# Editing a minibinder against a glycine cleavage T-protein barrel domain protein

Our target was the glycine cleavage T-protein C-terminal barrel domain protein from Brevibacterium.

Target sequence: MSAVYGTGYRSSEIAHLGSPLREQRALADLKAVADLSSMSILTLTGPDSLTWLNSLTTQKLDVAQPGTSTETLVLSPTGHIEHWAYVYVADDCVWLLIDGDGKPLQEFLESMKFMMRVDIRDVSDEYTVVGSNGEVENLEPVIQWIDPWPNITPGGTSYVAVKDHPGSAFDFRLNVCRDREGLNIVGRDAWEALRIEAWRPAVADCDHKTLVGEIDVLRTGVHLAKGCYRGQEAVARVHNLGQVPRRLVFLHLDGSEHAVVSPGDPILGPARGAERQVGAVTSAAIHYELGPIALGLVKRTVDPEAELAVLSDDGNTRVSATQELIVGTQKETVTVQRNPQLRR

Starting binder: SRFRFNSKYYTEKELEQANEMFDLMYELLFGYNPYPYEELFDKNGDFTEKAKDLVKKHTGIDDEKLMRRFARKYYRHMNGQGSDDDDKLLR

Predicted structure:
């Protein structure tokens, strides 16, 4: 069995072990964990850690209790997503898990520290991260981050009511471990296929202009009623409008062409009387039950019932796509969903 | 309420133009080189002369009545004062 590795920042992370569809099934059935060793890990220690992080980022963290799993974003002053961190609050430190290179976030945090009593450490070389879809036997992590997705956390919202949200079928966890010995490992591709099935947005779905409302991260990563943070005025104004320039969509792709759909591939749809590019793919997978699936960002004005297409294989193959609504459109009335567990 | 256009109070052309103005406002206020809010809206919620010039330049829209309805509605919604009745009241 030969490992296939990722590219770029994931070049040392296993993409798959030769059976990517069976690996997805094993991950889904709690029989394996996914290699997420490309994730970076920062710790914050010191008495100002939570109050300070709260003042810089989108989630309400100043009153978070030990055992809390959440996520937070650093925004530009104009509300664009700059950094994304999964946050675990331990008794004496705060763990930040970053999907990708943690150095930019660390540098930003150091630049904003001033006189705050916070020590920031990169501990990525001391640990590894594995993803699981619940409790897995013999897994003994140092910390376990439990994904609140798709629940709406306190202060959060969604622009569309979703009955039986696909993310409710999952129990995603990020497990920080000292090593991977003895674990039944599957590749990152299995994790990504389940994440896409769950409509779970990640940093992979962002570009340099992404607003929090475009990708449904208002559910779990933003508190709309907390005190000040970077970009808050822009977030409030966009939220008051209730619409965004682009919206994340789920795509069920036609598999008959055997096309390879990749991030960045154009999404085509009806616009001004013709088929035109209306967006781009952000994440894509071949799912063991659903076949080819993707997440994409499309213009807000795209009719949610329109048939779309993806230009794959460097523009050489047109693949039919059926969309599902993740983020509300101007045709939808938003129903706020509250998470009862977070009302304490 | 969410910012949306009630088609009862707009022609099809006006809806197209209103959506063009909405998309332009995103680039002007929330793009890479945003304009200060005060350069585009006056204290009454109307477009400034600069905002009207930018709308005409980038979209070709010169319907002053439509621009005034749009600007006041946009201003109200951005400030959390939006209402489902705005299209009726601001027409």
């Amino acid at each position: 069995m030969s490992a296939v590795y990722g590219t770029g920042y994931r070049s040392s992370e296993i993409a798959h072990l030769g059976s990517p569809l069976r690996e997805q099934r094993a991950l889904a059935d709690l029989k394996a964990v996914a290699d997420l060793s490309s994730m970076s890990i920062l710790t914050l220690t010191g008495p100002d850690s939570l109050t300070w992080l709260n003042s810089l980022t989108t989630q309400k963290l100043d009153v978070a209790q030990p055992g809390t799993s959440t996520e937070t974003l650093v925004l530009s002053p104009t509300g664009h997503i700059e950094h994304w961190a999964y946050v675990y609050v331990a008794d004496d430190c705060v763990w930040l898990l970053i999907d990708g290179d943690g150095k930019p976030l660390q540098e930003f945090l150091e630049s904003m520290k001033f006189m705050m009593r916070v020590d920031i450490r990169d501990v990525s070389d001391e640990y590894t991260v594995v993803g699981s879809n619940g409790e897995v036997e013999n897994l003994e992590p140092v910390i376990q981050w439990i994904d609140p997705w798709p629940n709406i956390t306190p202060g959060g919202t969604s622009y569309v009511a979703v009955k039986d949200h696909p993310g409710s079928a999952f129990d995603f966890r990020l497990n920080v471990c000292r090593d991977r010995e003895g674990l039944n490992i599957v590749g990152r591709d299995a994790w990504e296929a389940l994440r896409i099935e769950a409509w779970r947005p990640a940093v992979a779905d962002c570009d340099h202009k992404t607003l929090v409302g475009e990708i449904d991260v208002l559910r779990t990563g933003v508190h709309l009623a907390k005190g000040c943070y970077r970009g808050q005025e822009a977030v409030a104004r966009v939220h008051n409008l209730g619409q965004v320039p682009r919206r994340l969509v789920f795509l069920h792709l036609d598999g008959s062409e055997h096309a390879v759909v990749s991030p960045g591939d154009p999404i085509l749809g009806p616009a001004r009387g013709a088929e035109r590019q209306v967006g781009a793919v952000t994440s894509a997978a071949i799912h063991y039950e659903l076949g080819p699936i993707a997440l994409g960002l499309v213009k807000r004005t795209v009719d949610p019932e329109a048939e779309l297409a993806v230009l794959s294989d460097d523009g050489n193959t047109r693949v039919s796509a059926t969309q599902e609504l993740i983020v509300g459109t101007q045709k939808e009335t938003v129903t706020v969903q509250r998470n009862p567990q977070l009302r304490r | 309420s969410r910012f949306r256009f009630n088609s009862k109070y707009y022609t099809e052309k006006e809806l197209e133009q209103a959506n063009e103005m909405f998309d332009l406002m995103y680039e002007l206020l929330f793009g890479y080189n945003p304009y200060p809010y005060e350069e585009l809206f006056d204290k009454n919620g109307d477009f400034t002369e600069k905002a009207k010039d930018l709308v005409k330049k980038h979209t070709g829209i010169d319907d002053e009545k439509l621009m005034r309805r749009f600007a006041r509605k946009y201003y109200r919604h951005m400030n959390g004062q939006g209402s489902d009745d705005d299209d009726k009241l601001l027409r």

Every structure and every effect on binding described here was computed, not measured.

## Tyr26 to Phe

Changing Tyr26 to Phe, in the binder's first helix, gave a predicted gain, and this variant became the reference, our best design so far. The tyrosine had lain against target Leu211, Val238, Leu241, Val244 and Pro245 and hydrogen-bonded to the Gln243 backbone. In a shifted pose, phenylalanine rested on Gln243, Val244 and Pro245. Perhaps this largely nonpolar patch suited a ring without a hydroxyl.

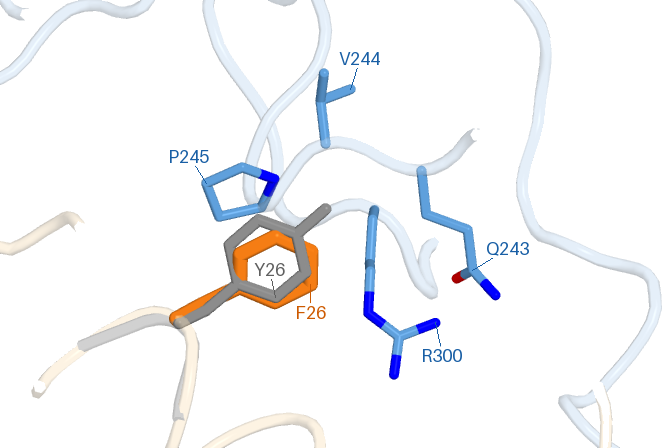
Tyr26 to Phe beside target Gln243, Val244, Pro245 and Arg300, with the old binder laid onto the new pose (old side chain gray, new orange, target blue). Dashes in these pictures mark polar contacts in a single prediction; the text counts only contacts that most of the models share.

## Gly31 to Ala

Gly31 to Ala, in the following loop, brought a predicted loss and was dropped. Glycine's backbone had hydrogen-bonded to target His80, whereas alanine only grazed Thr78 and His80. The pose moved, and binder Tyr32 left target His208. The loop may have had little room for even a methyl group.

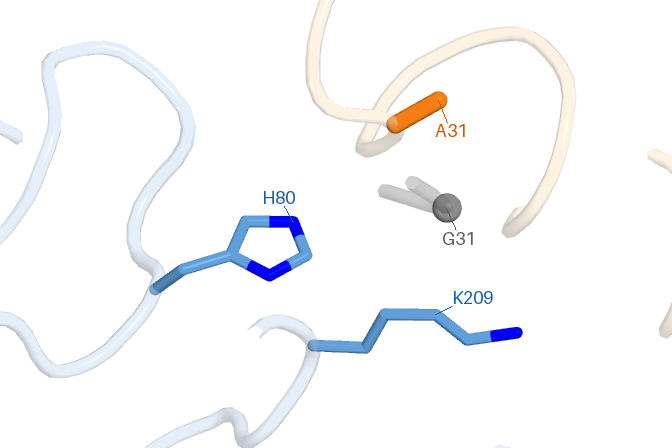
Gly31 to Ala near target His80 and Lys209.

## Arg2 to Pro and Phe3 to Leu

Near the binder's N-terminus, Arg2 to Pro and Phe3 to Leu together produced a predicted gain, and both were kept. Proline still touched target Gly242 but lacked arginine's hydrogen bond to the Thr329 backbone. Leucine preserved the backbone hydrogen bonds to target Leu241 and Gln243, and binder Asn19 regained a hydrogen bond to target Arg300. Proline might have stiffened the loop, but we cannot credit either edit alone.

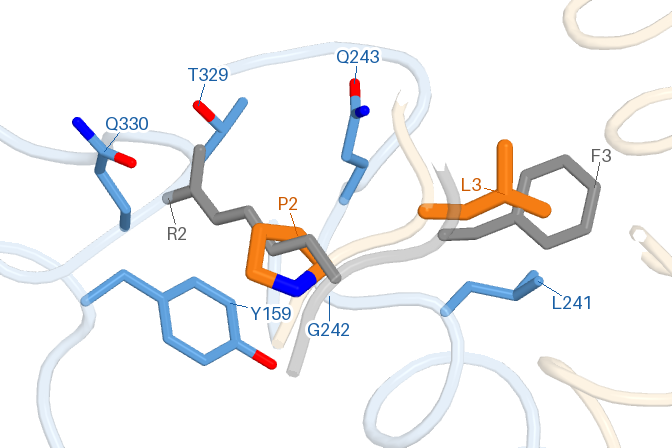
Arg2 to Pro and Phe3 to Leu around target Leu241, Gly242, Gln243 and Thr329.

## Phe30 to Gln, Tyr37 to Leu and Tyr74 to His

Combining Phe30 to Gln, Tyr37 to Leu and Tyr74 to His caused a large predicted loss, so the reference stood. From the first helix, Phe30 had covered target Leu211, Ala234, Arg237 and Val238; of these, glutamine reached only Ala234 in a shifted pose. The binder's loop residue Leu37 lost target Arg237, while His74, in its third helix, still met target Leu241. Reduced nonpolar packing was a plausible cause.

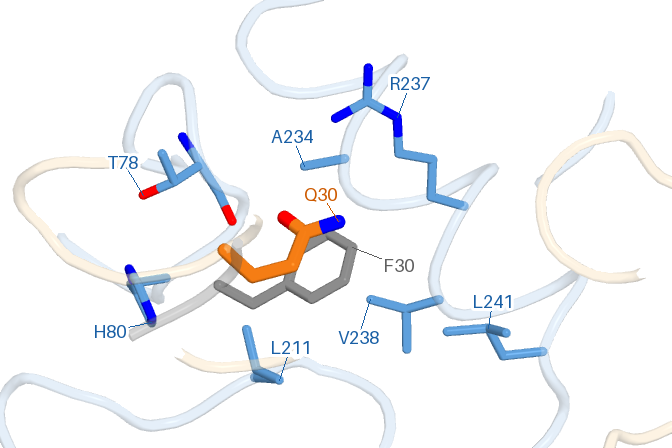
Phe30 to Gln among target His80, Leu211, Ala234, Arg237 and Val238.

## Phe22 to His, Phe26 to His and Phe30 to Tyr

Along the first helix, Phe22 to His, Phe26 to His and Phe30 to Tyr led to a large predicted loss and were discarded. The phenylalanines had spanned a surface including target Val238, Leu241 and Pro245. This variant could not be placed reliably, so we can only infer that more polar rings suited that surface poorly.

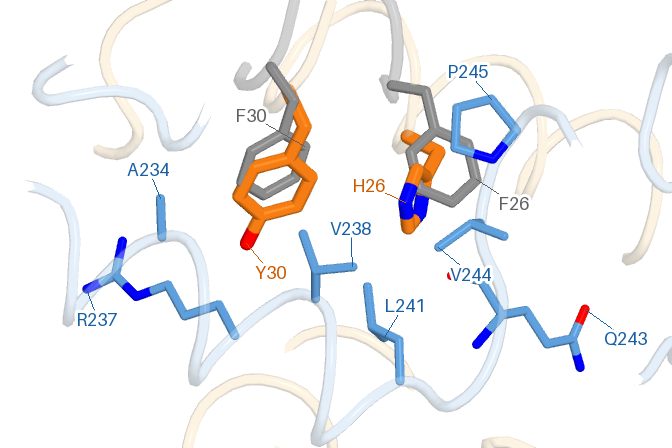
Phe30 to Tyr and Phe26 to His with target Ala234, Val238, Leu241 and Pro245.

## Phe22 to Met

On its own, Phe22 to Met yielded a predicted gain and entered the reference. The ring had touched target Leu241, Gln243 and Arg300. Methionine touched only Arg300, and binder Asn19 added a backbone hydrogen bond to that arginine. A slimmer, flexible side chain may have let the helix settle better.

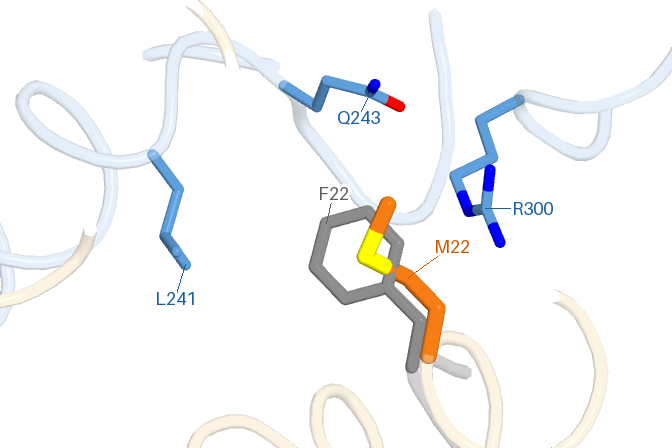
Phe22 to Met beside target Leu241, Gln243 and Arg300.

## Asp23 to Ser and Phe26 to Tyr

Pairing Asp23 to Ser with Phe26 to Tyr meant a large predicted loss, leaving the reference unchanged. Asp23 had formed a salt bridge with target Arg300, which binder Phe26 also touched. Altering both may have unsettled that region, but the variant had no trustworthy pose to check.

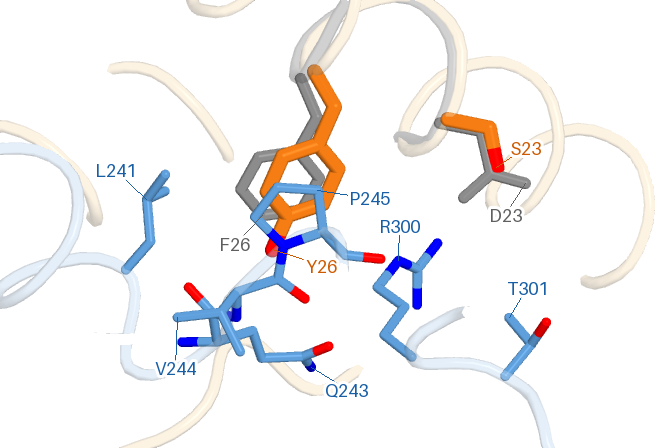
Phe26 to Tyr and Asp23 to Ser, laid onto the earlier design's pose, near target Gln243, Pro245 and Arg300.

## Phe26 to Val

With Phe26 to Val, the result was a large predicted loss, and phenylalanine stayed. Its ring had reached target Leu241, Gln243, Val244, Pro245 and Arg300. No dependable complex emerged with valine, which is nonpolar but was probably too short, and which also favors helices less.

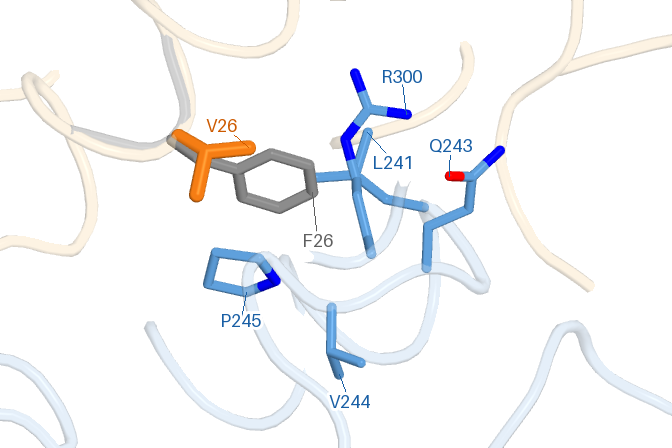
Phe26 to Val, superimposed on the earlier design's pose, by target Leu241, Val244 and Pro245.

## Asn19 to Glu, Phe26 to Tyr and Gly31 to Tyr

The variant carrying Asn19 to Glu, Phe26 to Tyr and Gly31 to Tyr showed a large predicted loss and was set aside. Yet look at its contacts. Glu19 swapped hydrogen bonds for a salt bridge with target Arg300, and Tyr26 bonded to the target's Gln243 backbone. Tyr31 gave up target His80 but lay against Lys209, Leu211 and Pro245 and hydrogen-bonded to Glu214 and Arg246. These contacts did not explain the loss, though single edits had already favored Phe26 and Gly31 in the binder.

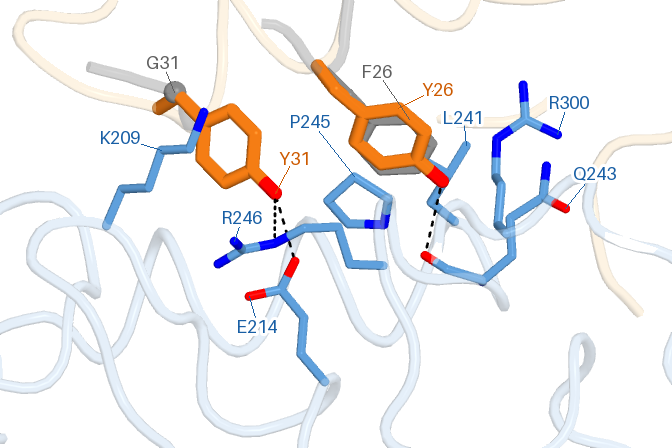
Phe26 to Tyr and Gly31 to Tyr with target Lys209, Glu214, Gln243 and Arg246.

## Tyr32 to Asp

The loop edit Tyr32 to Asp delivered a predicted gain and was carried forward. Tyrosine had simply leaned on target His208; aspartate kept that contact and added a hydrogen bond, although binder Phe30 slipped off target Arg237. A negative charge plausibly suited the neighborhood of target His208 and Lys209.

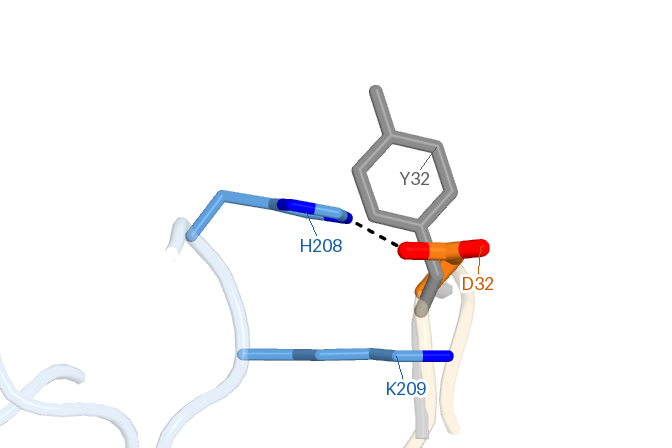
Tyr32 to Asp beside target His208 and Lys209.

## Asp23 to Leu

Back on the first helix, Asp23 to Leu incurred a large predicted loss and was not kept. The salt bridge to target Arg300 gave way to packing against Thr301, and binder Asn19 lost its backbone hydrogen bond to Arg300. That arginine seemed to prefer a polar partner here.

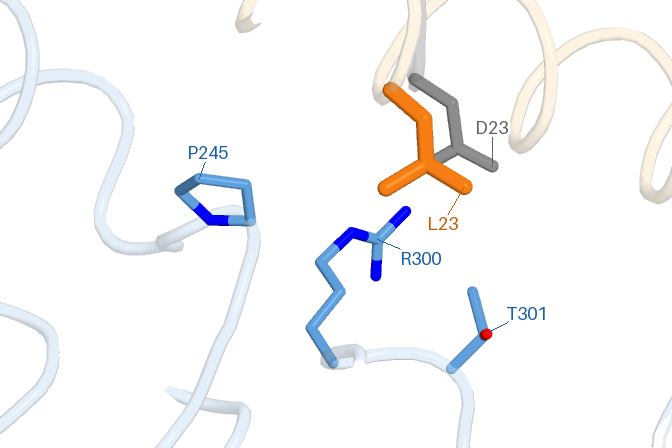
Asp23 to Leu near target Pro245, Arg300 and Thr301.

## Val55 to Ile

Val55 to Ile, in the second helix, left the prediction essentially unchanged, and the reference kept valine. Neither side chain made lasting contact with the target.

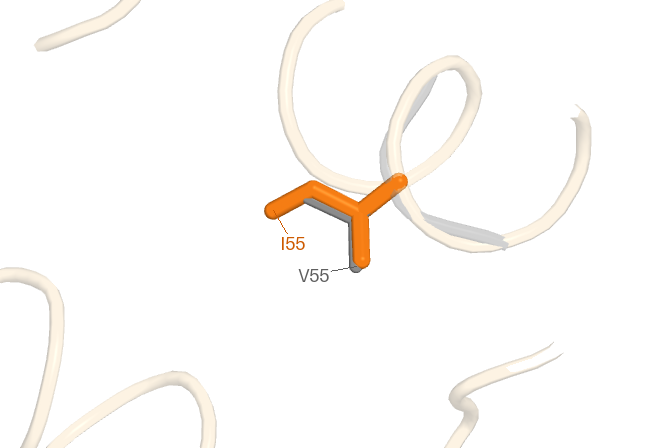
Val55 to Ile, with the old binder laid onto the new pose and no target residue near enough to draw.

## Met22 to Ile, Asp23 to Ser and Pro34 to Thr

Together, Met22 to Ile, Asp23 to Ser and Pro34 to Thr made a predicted gain and set a new reference. Isoleucine stayed against target Arg300, and serine replaced the salt bridge with a hydrogen bond, something leucine's side chain could not offer. Thr34 only brushed target Thr78, where proline had rested. Elsewhere, binder Asp32 gained a salt bridge to target Lys209, and binder Pro2 left target Gly242. No edit was isolated, but in this setting position 23 evidently needed no charge.

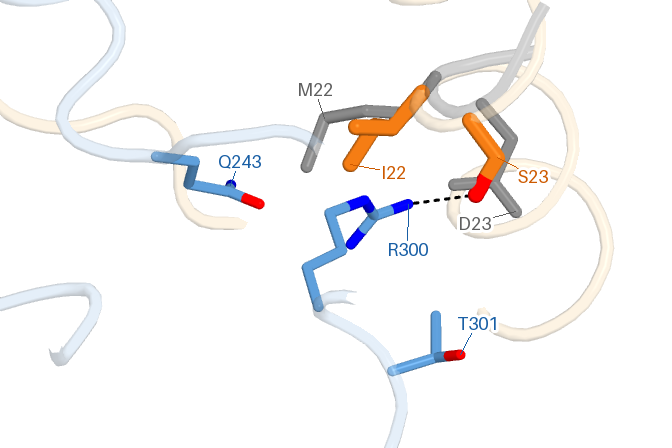
Met22 to Ile and Asp23 to Ser beside target Gln243, Arg300 and Thr301.

## Leu3 to Tyr

Leu3 to Tyr, in the N-terminal loop, came out as a predicted loss, so leucine remained. Both residues lay against target Leu241 and made the same backbone hydrogen bonds to Leu241 and Gln243, leaving the difference unexplained.

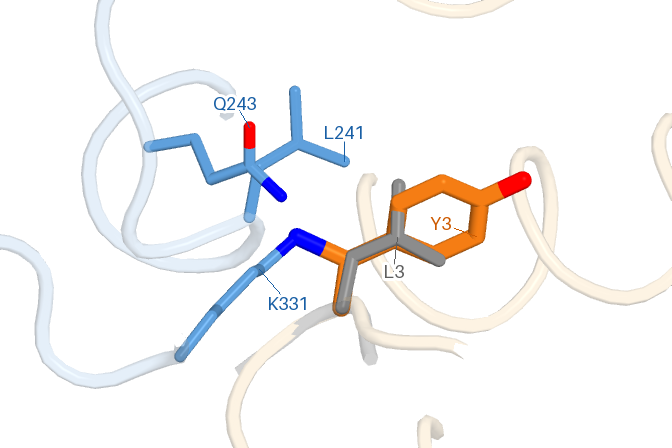
Leu3 to Tyr near target Leu241, Gln243 and Lys331.

## What this target wants from a binder

The best design overall carried Pro2, Leu3, Ile22, Ser23, Phe26, Asp32 and Thr34, for a large predicted gain over the start.

Final binder: SPLRFNSKYYTEKELEQANEMISLMFELLFGDNTYPYEELFDKNGDFTEKAKDLVKKHTGIDDEKLMRRFARKYYRHMNGQGSDDDDKLLR

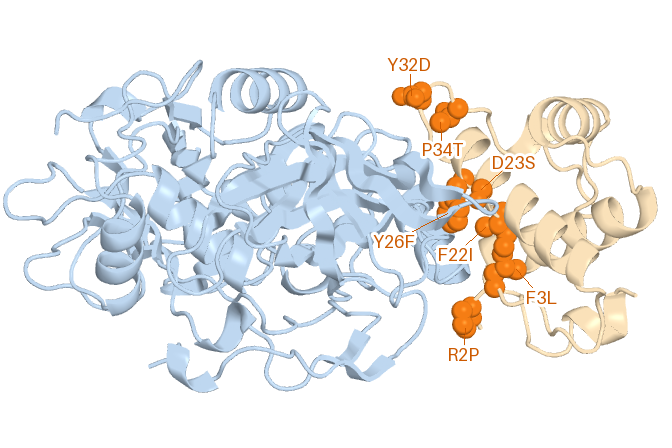
The final complex, with the target pale blue, the binder pale orange and side chains that differ from the start as orange spheres.

So what should we take away? The predictions favored phenylalanines at binder positions 26 and 30, covering the target's nonpolar surface around Leu211, Val238, Leu241 and Pro245. Binder Leu3, Tyr37, Tyr74 and Met78 added contacts at target Arg237 and Leu241.

Around that core, they favored binder Asn19, a nonaromatic hydrophobic residue at 22 and a small polar or acidic one at 23, all facing target Arg300. They also favored glycine at binder position 31 and aspartate at 32, which met target His208 and joined binder Glu27 in pairing with target Lys209.

On the binder, they argued against valine or tyrosine at 26, leucine at 23, tyrosine at 3, a side chain at 31, and combinations that made the central phenylalanines more polar.